# Mutating a minibinder against a helix-turn-helix regulator

A binding site that mixes oily patches with charges poses an awkward chemical problem. A binder has to cover the nonpolar surface without cutting charged groups off from water and leaving them unpaired. The target here, a helix-turn-helix transcriptional regulator from Chloroflexaceae (possibly just one domain of it), presented such a site, with leucine, methionine and tyrosine set among arginines and glutamates.

Target sequence: MRSNMYLLMGRKAQRENRRITLRTVADETNISYYTVNAIATERIREYPKDVLAELCTYFQCGVGDLLTLADVPDLPVEGGK

Starting minibinder, 66 residues long: SMSFDERMPASHNEVEARVKALAKEKGRKLSAEEIWKVIVETAKKYGVDKNLDLYKNLLKIALKEQ

Computed backbone of the complex, before any changes:
Amino acid sequence: MRSNMYLLMGRKAQRENRRITLRTVADETNISYYTVNAIATERIREYPKDVLAELCTYFQCGVGDLLTLADVPDLPVEGGK
Amino acid sequence: SMSFDERMPASHNEVEARVKALAKEKGRKLSAEEIWKVIVETAKKYGVDKNLDLYKNLLKIALKEQ
């Protein structure tokens, strides 16, 4: 599972003409900084549905915009895997 | 100066802007290799090129959305 949170933070910062950090996200939601950081860096093992709902509301997106499930091998990325 | 926490969203936003500008300049969609080069260059600019694994989803989305 891959996280789009840095992308959504960047889009929100641009849209609102302000800086958005992981601490901003934690401060403006009911989610701890630890949990927000773990999601953004893809180190979390479980995604509580309440956390997903809050982030989707915060970023005004669907779950599929926030998280990408395991994709098919049609990714065209050559390096890195 | 910017912290890692600030540089990651900023670099992601800059990648989107650069991809859009380059595609417009070329008059066509970019290949995955072209987008990945933009990602690598932008990550180097922001000093976060040791975390390129965190940009693989951005590549996927940028390909899908163009």
């Amino acid at each position: 599972m891959r996280s789009n949170m840095y992308l959504l933070m960047g889009r929100k910062a641009q849209r609102e003409n302000r800086r958005i950090t992981l601490r901003t996200v934690a401060d403006e939601t009911n989610i701890s900084y630890y949990t927000v950081n773990a999601i953004a860096t893809e180190r979390i093992r479980e995604y509580p549905k309440d956390v997903l709902a809050e982030l989707c509301t915060y970023f005004q997106c669907g779950v599929g915009d926030l998280l990408t499930l395991a994709d098919v091998p049609d990714l065209p990325v050559e390096g890195g895997k | 100066s910017m912290s890692f926490d600030e540089r990651m969203p900023a670099s992601h936003n800059e990648v989107e802007a650069r991809v859009k500008a380059l595609a417009k300049e070329k008059g066509r969609k970019l290949s995955a290799e072209e987008i990945w080069k933009v990602i690598v260059e932008t990550a180097k600019k922001y000093g976060v090129d040791k975390n390129l694994d965190l940009y693989k989803n951005l590549l996927k989305i940028a390909l899908k959305e163009q």

All structures and binding effects described here, however plausible, were computed rather than measured.

In the starting model, the binder's first helix lay against target Y6, L7, M9 and G10, while its third helix reached target R2, N4, L7 and R11. Each trial applied mutations chosen by a script to the reference, meaning the best design so far.

## Trial 1: D5L and D53S

Together, D5L and D53S were predicted to leave the binder gripping the target less tightly. In helix 1, binder D5 had rested against target L22 and hydrogen-bonded to its backbone. In helix 3, binder D53 had formed a salt bridge with target R2.

Leucine cannot make that hydrogen bond, nor serine that salt bridge, so either loss could have mattered. The variant could not be placed reliably on the target, and the starting design remained the reference.

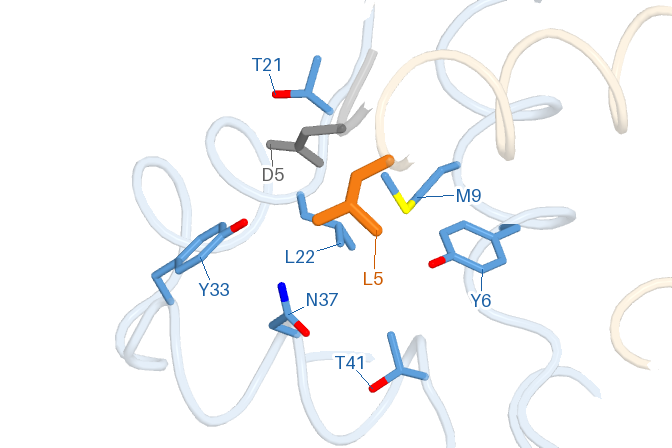
D5L near target T21, L22 and Y33, with the old side chain in gray, the new one in orange and target residues in blue. Throughout, dashed lines are the polar contacts of just the one model drawn; the description keeps to bonds found in a majority of the models.

## Trial 2: H12Q

The H12Q variant, built from the reference, was modelled as neither a stronger nor a weaker binder. Like the histidine it replaced in helix 1, glutamine lay against target Y6 and L7, and it added a hydrogen bond to the L7 backbone. Elsewhere, binder L54 lost touch with target E42. Gain and loss may have cancelled, and the mutation was not kept.

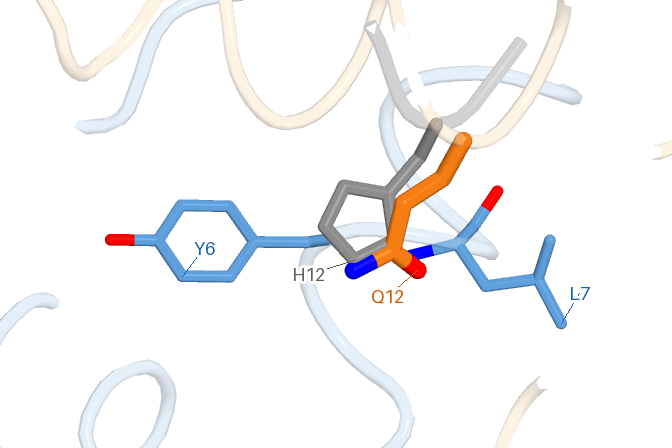
H12Q beside target Y6 and L7.

## Trial 3: N57S

With N57S, the binder was predicted to hold the target more firmly. The asparagine, in helix 3, had hydrogen-bonded to target N4 and T68. Serine kept the N4 bond and a contact with target R2, but exchanged T68 for the backbone of target S3. Binder K60 also gained a hydrogen bond to the backbone of target L69, and binder N13 settled against target Q14.

The shorter polar side chain may have let the helix sit better against these target loops. N57S entered the reference.

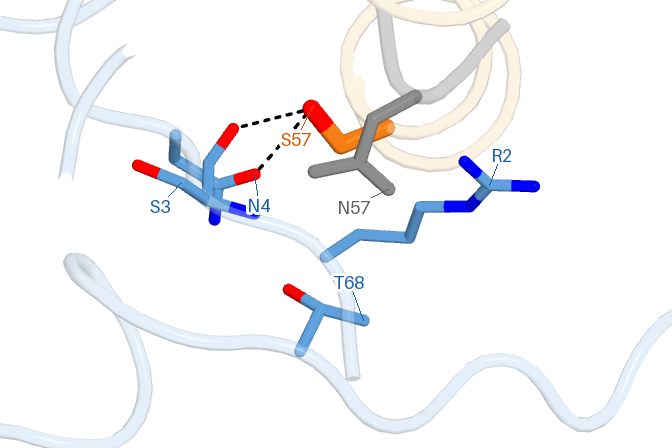
N57S among target R2, S3, N4 and T68.

## Trial 4: M8H

Consider M8H, in helix 1. Relative to the reference, its predicted affinity fell sharply. Methionine had leaned on the ring of target Y6, a good match for a flexible, nonpolar chain. Histidine, stiffer and more polar, may have fitted poorly there, although no dependable structure emerged to confirm this. Methionine stayed.

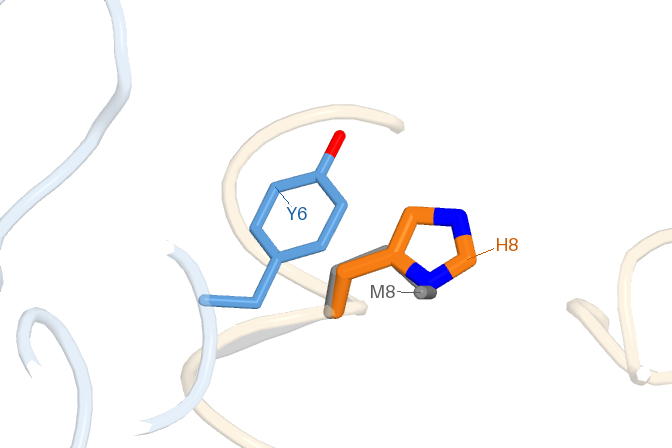
M8H next to target Y6.

## Trial 5: P9E

P9E probably loosened binding, going by the prediction. Proline in helix 1 had touched target Y6 and M9. Glutamate gave up Y6, reached target G10 and I20, and formed a salt bridge with target R19, while binder N13 lost its packing against target Q14.

A new salt bridge need not repay the cost of putting a charge against largely nonpolar surface, which may have been the trouble here. The reference was unchanged.

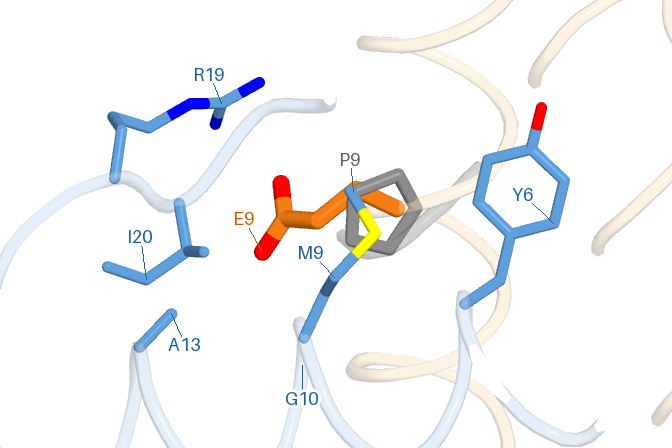
P9E with target Y6, M9, G10, R19 and I20.

## Trial 6: D5Y and K50A

The variant carrying D5Y and K50A was computed to be a far weaker binder than the reference. Binder D5 had lain against target L22, whereas K50, in a binder loop, had no lasting contact with the target. That made the bulky tyrosine the likelier suspect, but the mutations were not separated and the bound arrangement was uncertain. Both were dropped.

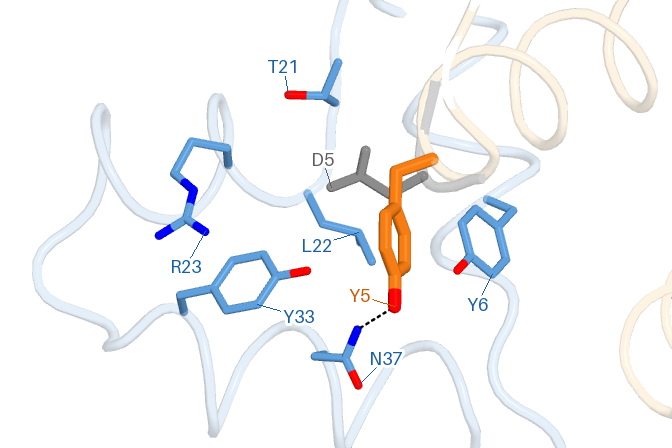
D5Y near target T21, L22, R23 and Y33.

## Trial 7: D5K

With D5K, the binder was expected to hold the target much less firmly. A short, acidic side chain beside target L22 became a long, positive one, and no trustworthy placement was found. Repulsion from nearby target R23 was one possible cause. Aspartate was retained.

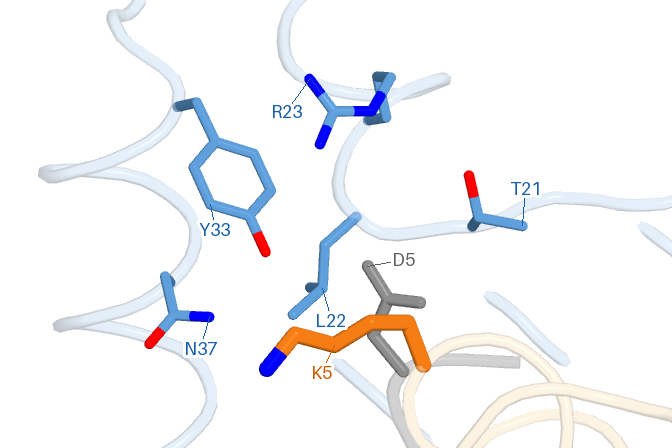
D5K near target L22, R23 and Y33.

## Trial 8: L59M

Consider L59M, in helix 3, which lowered the computed affinity. Leucine had rested on target L75, in a loop near the end of the target chain. Methionine is also nonpolar, but its unbranched, more mobile chain may have matched that surface less well. The modelled complex was too uncertain to say, and leucine stayed.

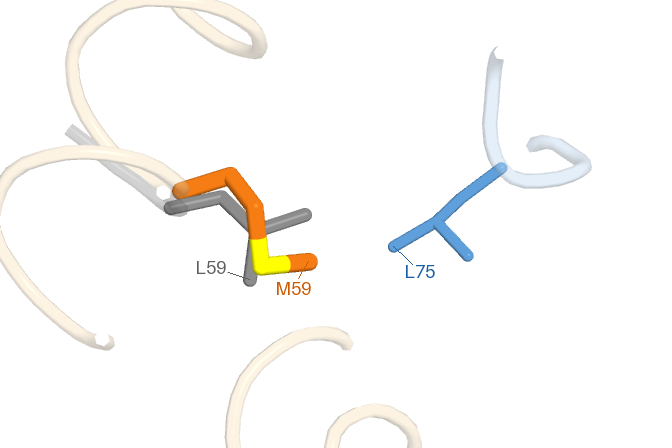
L59M beside target L75, with the variant laid onto the earlier design's pose.

## Trial 9: D53R

D53R was predicted to leave binding about as tight as before. In the reference, binder D53 only grazed target R2. Arginine formed a salt bridge with target E42 and a hydrogen bond to the backbone of target T41, but also approached the positive target residues R2 and R43. Attraction and repulsion plausibly balanced out, and the mutation was not carried forward.

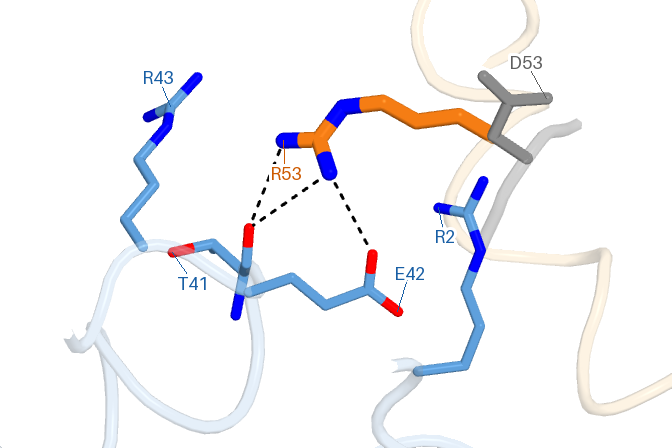
D53R among target R2, T41, E42 and R43.

## Trial 10: D5Q

Built from the reference, the D5Q variant came out as the weaker binder in the prediction. Glutamine kept the contact with target L22 and added packing and a hydrogen bond with target Y33, so the contacts did not explain the decline. Together with the earlier substitutions here, the result suggested a preference for aspartate's short reach, its negative charge, or both. The reference stood.

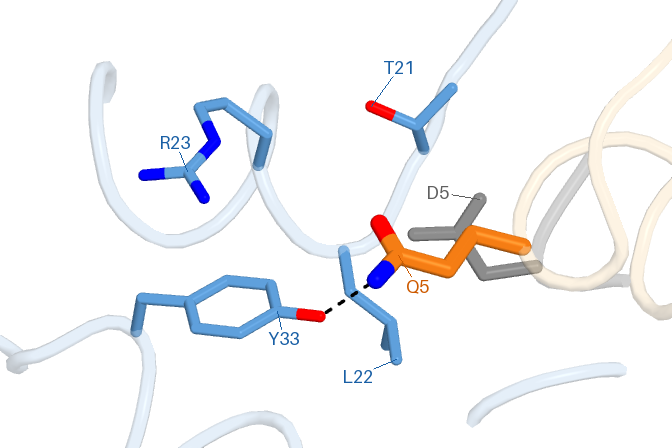
D5Q with target T21, L22, R23 and Y33.

## Trial 11: E65N

With E65N, the modelled binder held the target less firmly. Glutamate, near the end of helix 3, had formed a salt bridge with target R11, which the shorter, neutral asparagine scarcely reached. Binder K60 also lost its hydrogen bond to the backbone of target L69. The charge pair may have anchored this end of the helix, and E65 was kept.

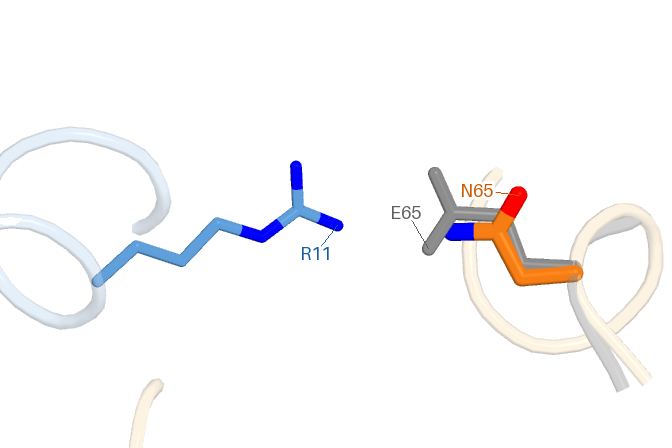
E65N beside target R11.

## Trial 12: P9T and E65D

Consider P9T combined with E65D. Predicted affinity dropped below that of the reference. Binder P9 had contacted target Y6 and M9, and binder E65 had paired with target R11, but the new contacts could not be established. Threonine brought a hydroxyl to a nonpolar spot, and aspartate offered the same charge with less reach. Either might have hurt, and neither was adopted.

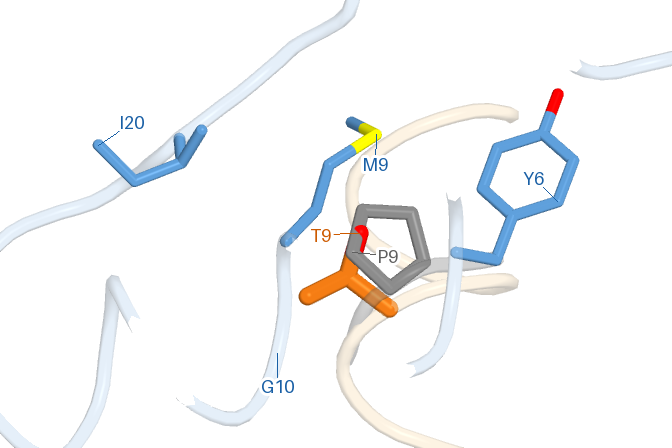
P9T near target Y6, M9, G10 and I20.

## Trial 13: E6Q

According to the model, E6Q probably left the binder holding on just as tightly. Glutamine in helix 1 preserved the contact with target T21 but lost the salt bridge to target R19. That pair apparently contributed little overall, as often happens when water competes for both charges. The reference kept its glutamate.

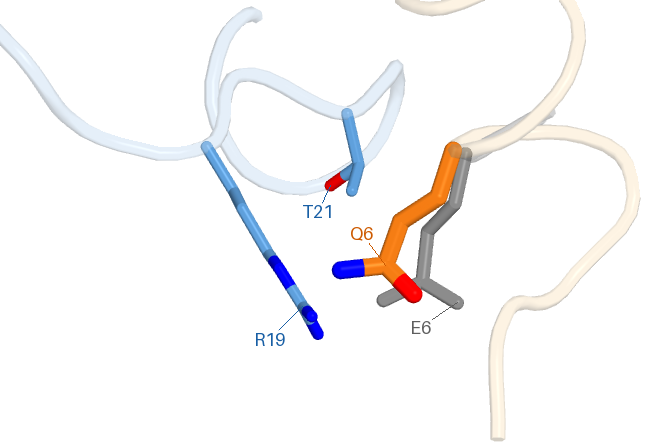
E6Q beside target R19 and T21.

## Trial 14: A32Y

The A32Y variant was predicted to be a much weaker binder than the reference. Alanine in helix 2 had only brushed target L75. A large aromatic ring may have crowded that target loop or disturbed the binder's own fold, but no reliable complex was available to tell. Alanine stayed.

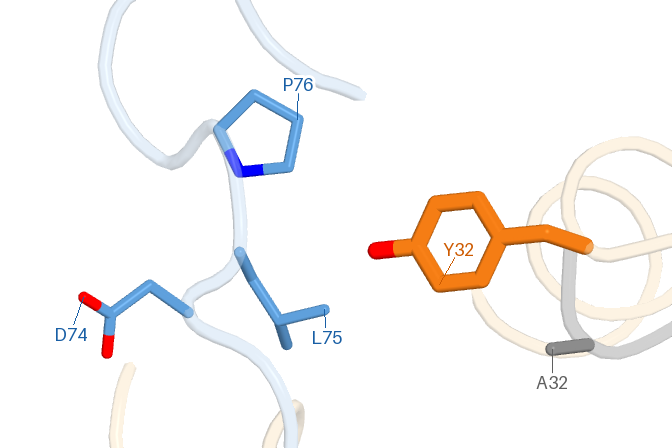
A32Y near target D74, L75 and P76.

## Trial 15: P9V and N13Q

With P9V and N13Q, both in helix 1, the binder was computed to hold the target far more firmly. Valine kept proline's contact with target M9 but not with Y6. Glutamine still lay against target G10 and Q14, and added a hydrogen bond to the G10 backbone. Elsewhere, binder I61 lost contact with target N4.

Valine stayed nonpolar while restoring the backbone NH that proline lacks, which may have steadied the helix. Glutamine's extra length may have brought the target backbone within reach. Neither mutation was tested alone, so the credit belonged to the pair, and both joined the reference.

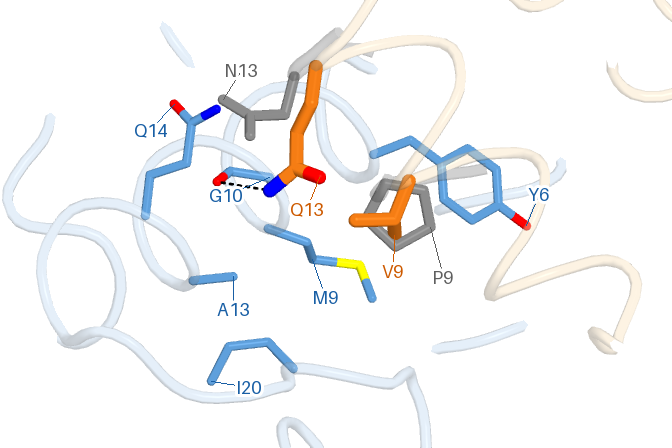
P9V and N13Q with target Y6, M9, G10 and Q14.

## Trial 16: I61V

Consider I61V, in helix 3. Relative to the updated reference, predicted affinity rose. Isoleucine and valine both rested on target L7, so the contacts offered no clear explanation, though a slightly smaller side chain may have eased the fit. The mutation was kept.

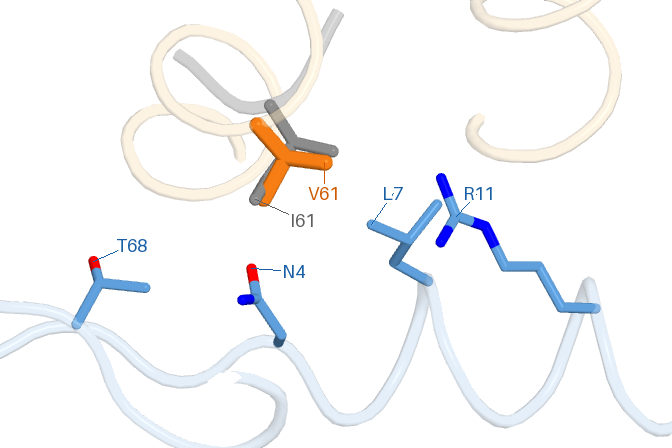
I61V among target N4, L7, R11 and T68.

## The resulting design

The best design overall carried P9V, N13Q, N57S and I61V. It was predicted to bind far better than the start, with a confidently modelled interface.

Final sequence: SMSFDERMVASHQEVEARVKALAKEKGRKLSAEEIWKVIVETAKKYGVDKNLDLYKSLLKVALKEQ

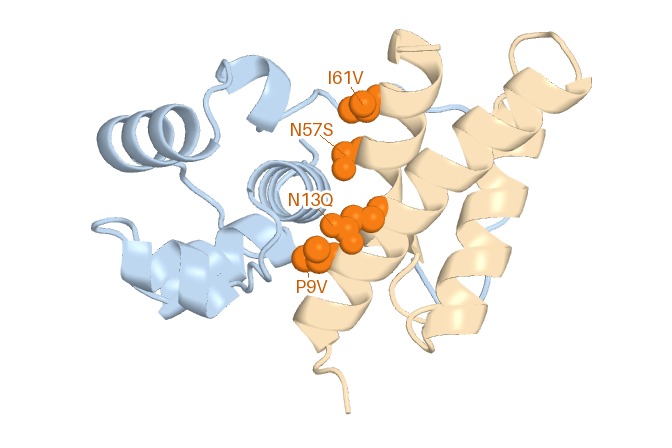
The whole final complex, with the target in pale blue, the binder in pale orange and the side chains changed by P9V, N13Q, N57S and I61V as orange spheres.

## What this target wants from a binder

The predictions favored a largely nonpolar center, with binder M8, V9, H12, L58 and V61 covering target Y6, L7 and M9, and binder W36 and L59 meeting target L75. Methionine was preferred to histidine at binder position 8, leucine to methionine at 59, and valine to isoleucine at 61. Valine at 9 did well in combination with glutamine at 13.

Around that center, they favored polar side chains that reached the target's backbone, namely binder D5, Q13, S57 and K60. Binder E16 and E65 paired with target R11. Positions 6, 12 and 53 on the binder each tolerated the substitution tried there alone.

The predictions argued against replacing binder D5, putting a negative charge at position 9, swapping E65 for a shorter, neutral residue, or placing a bulky ring at position 32. Side chains of suitable size and polarity appeared to matter more than simply adding salt bridges or hydrogen bonds.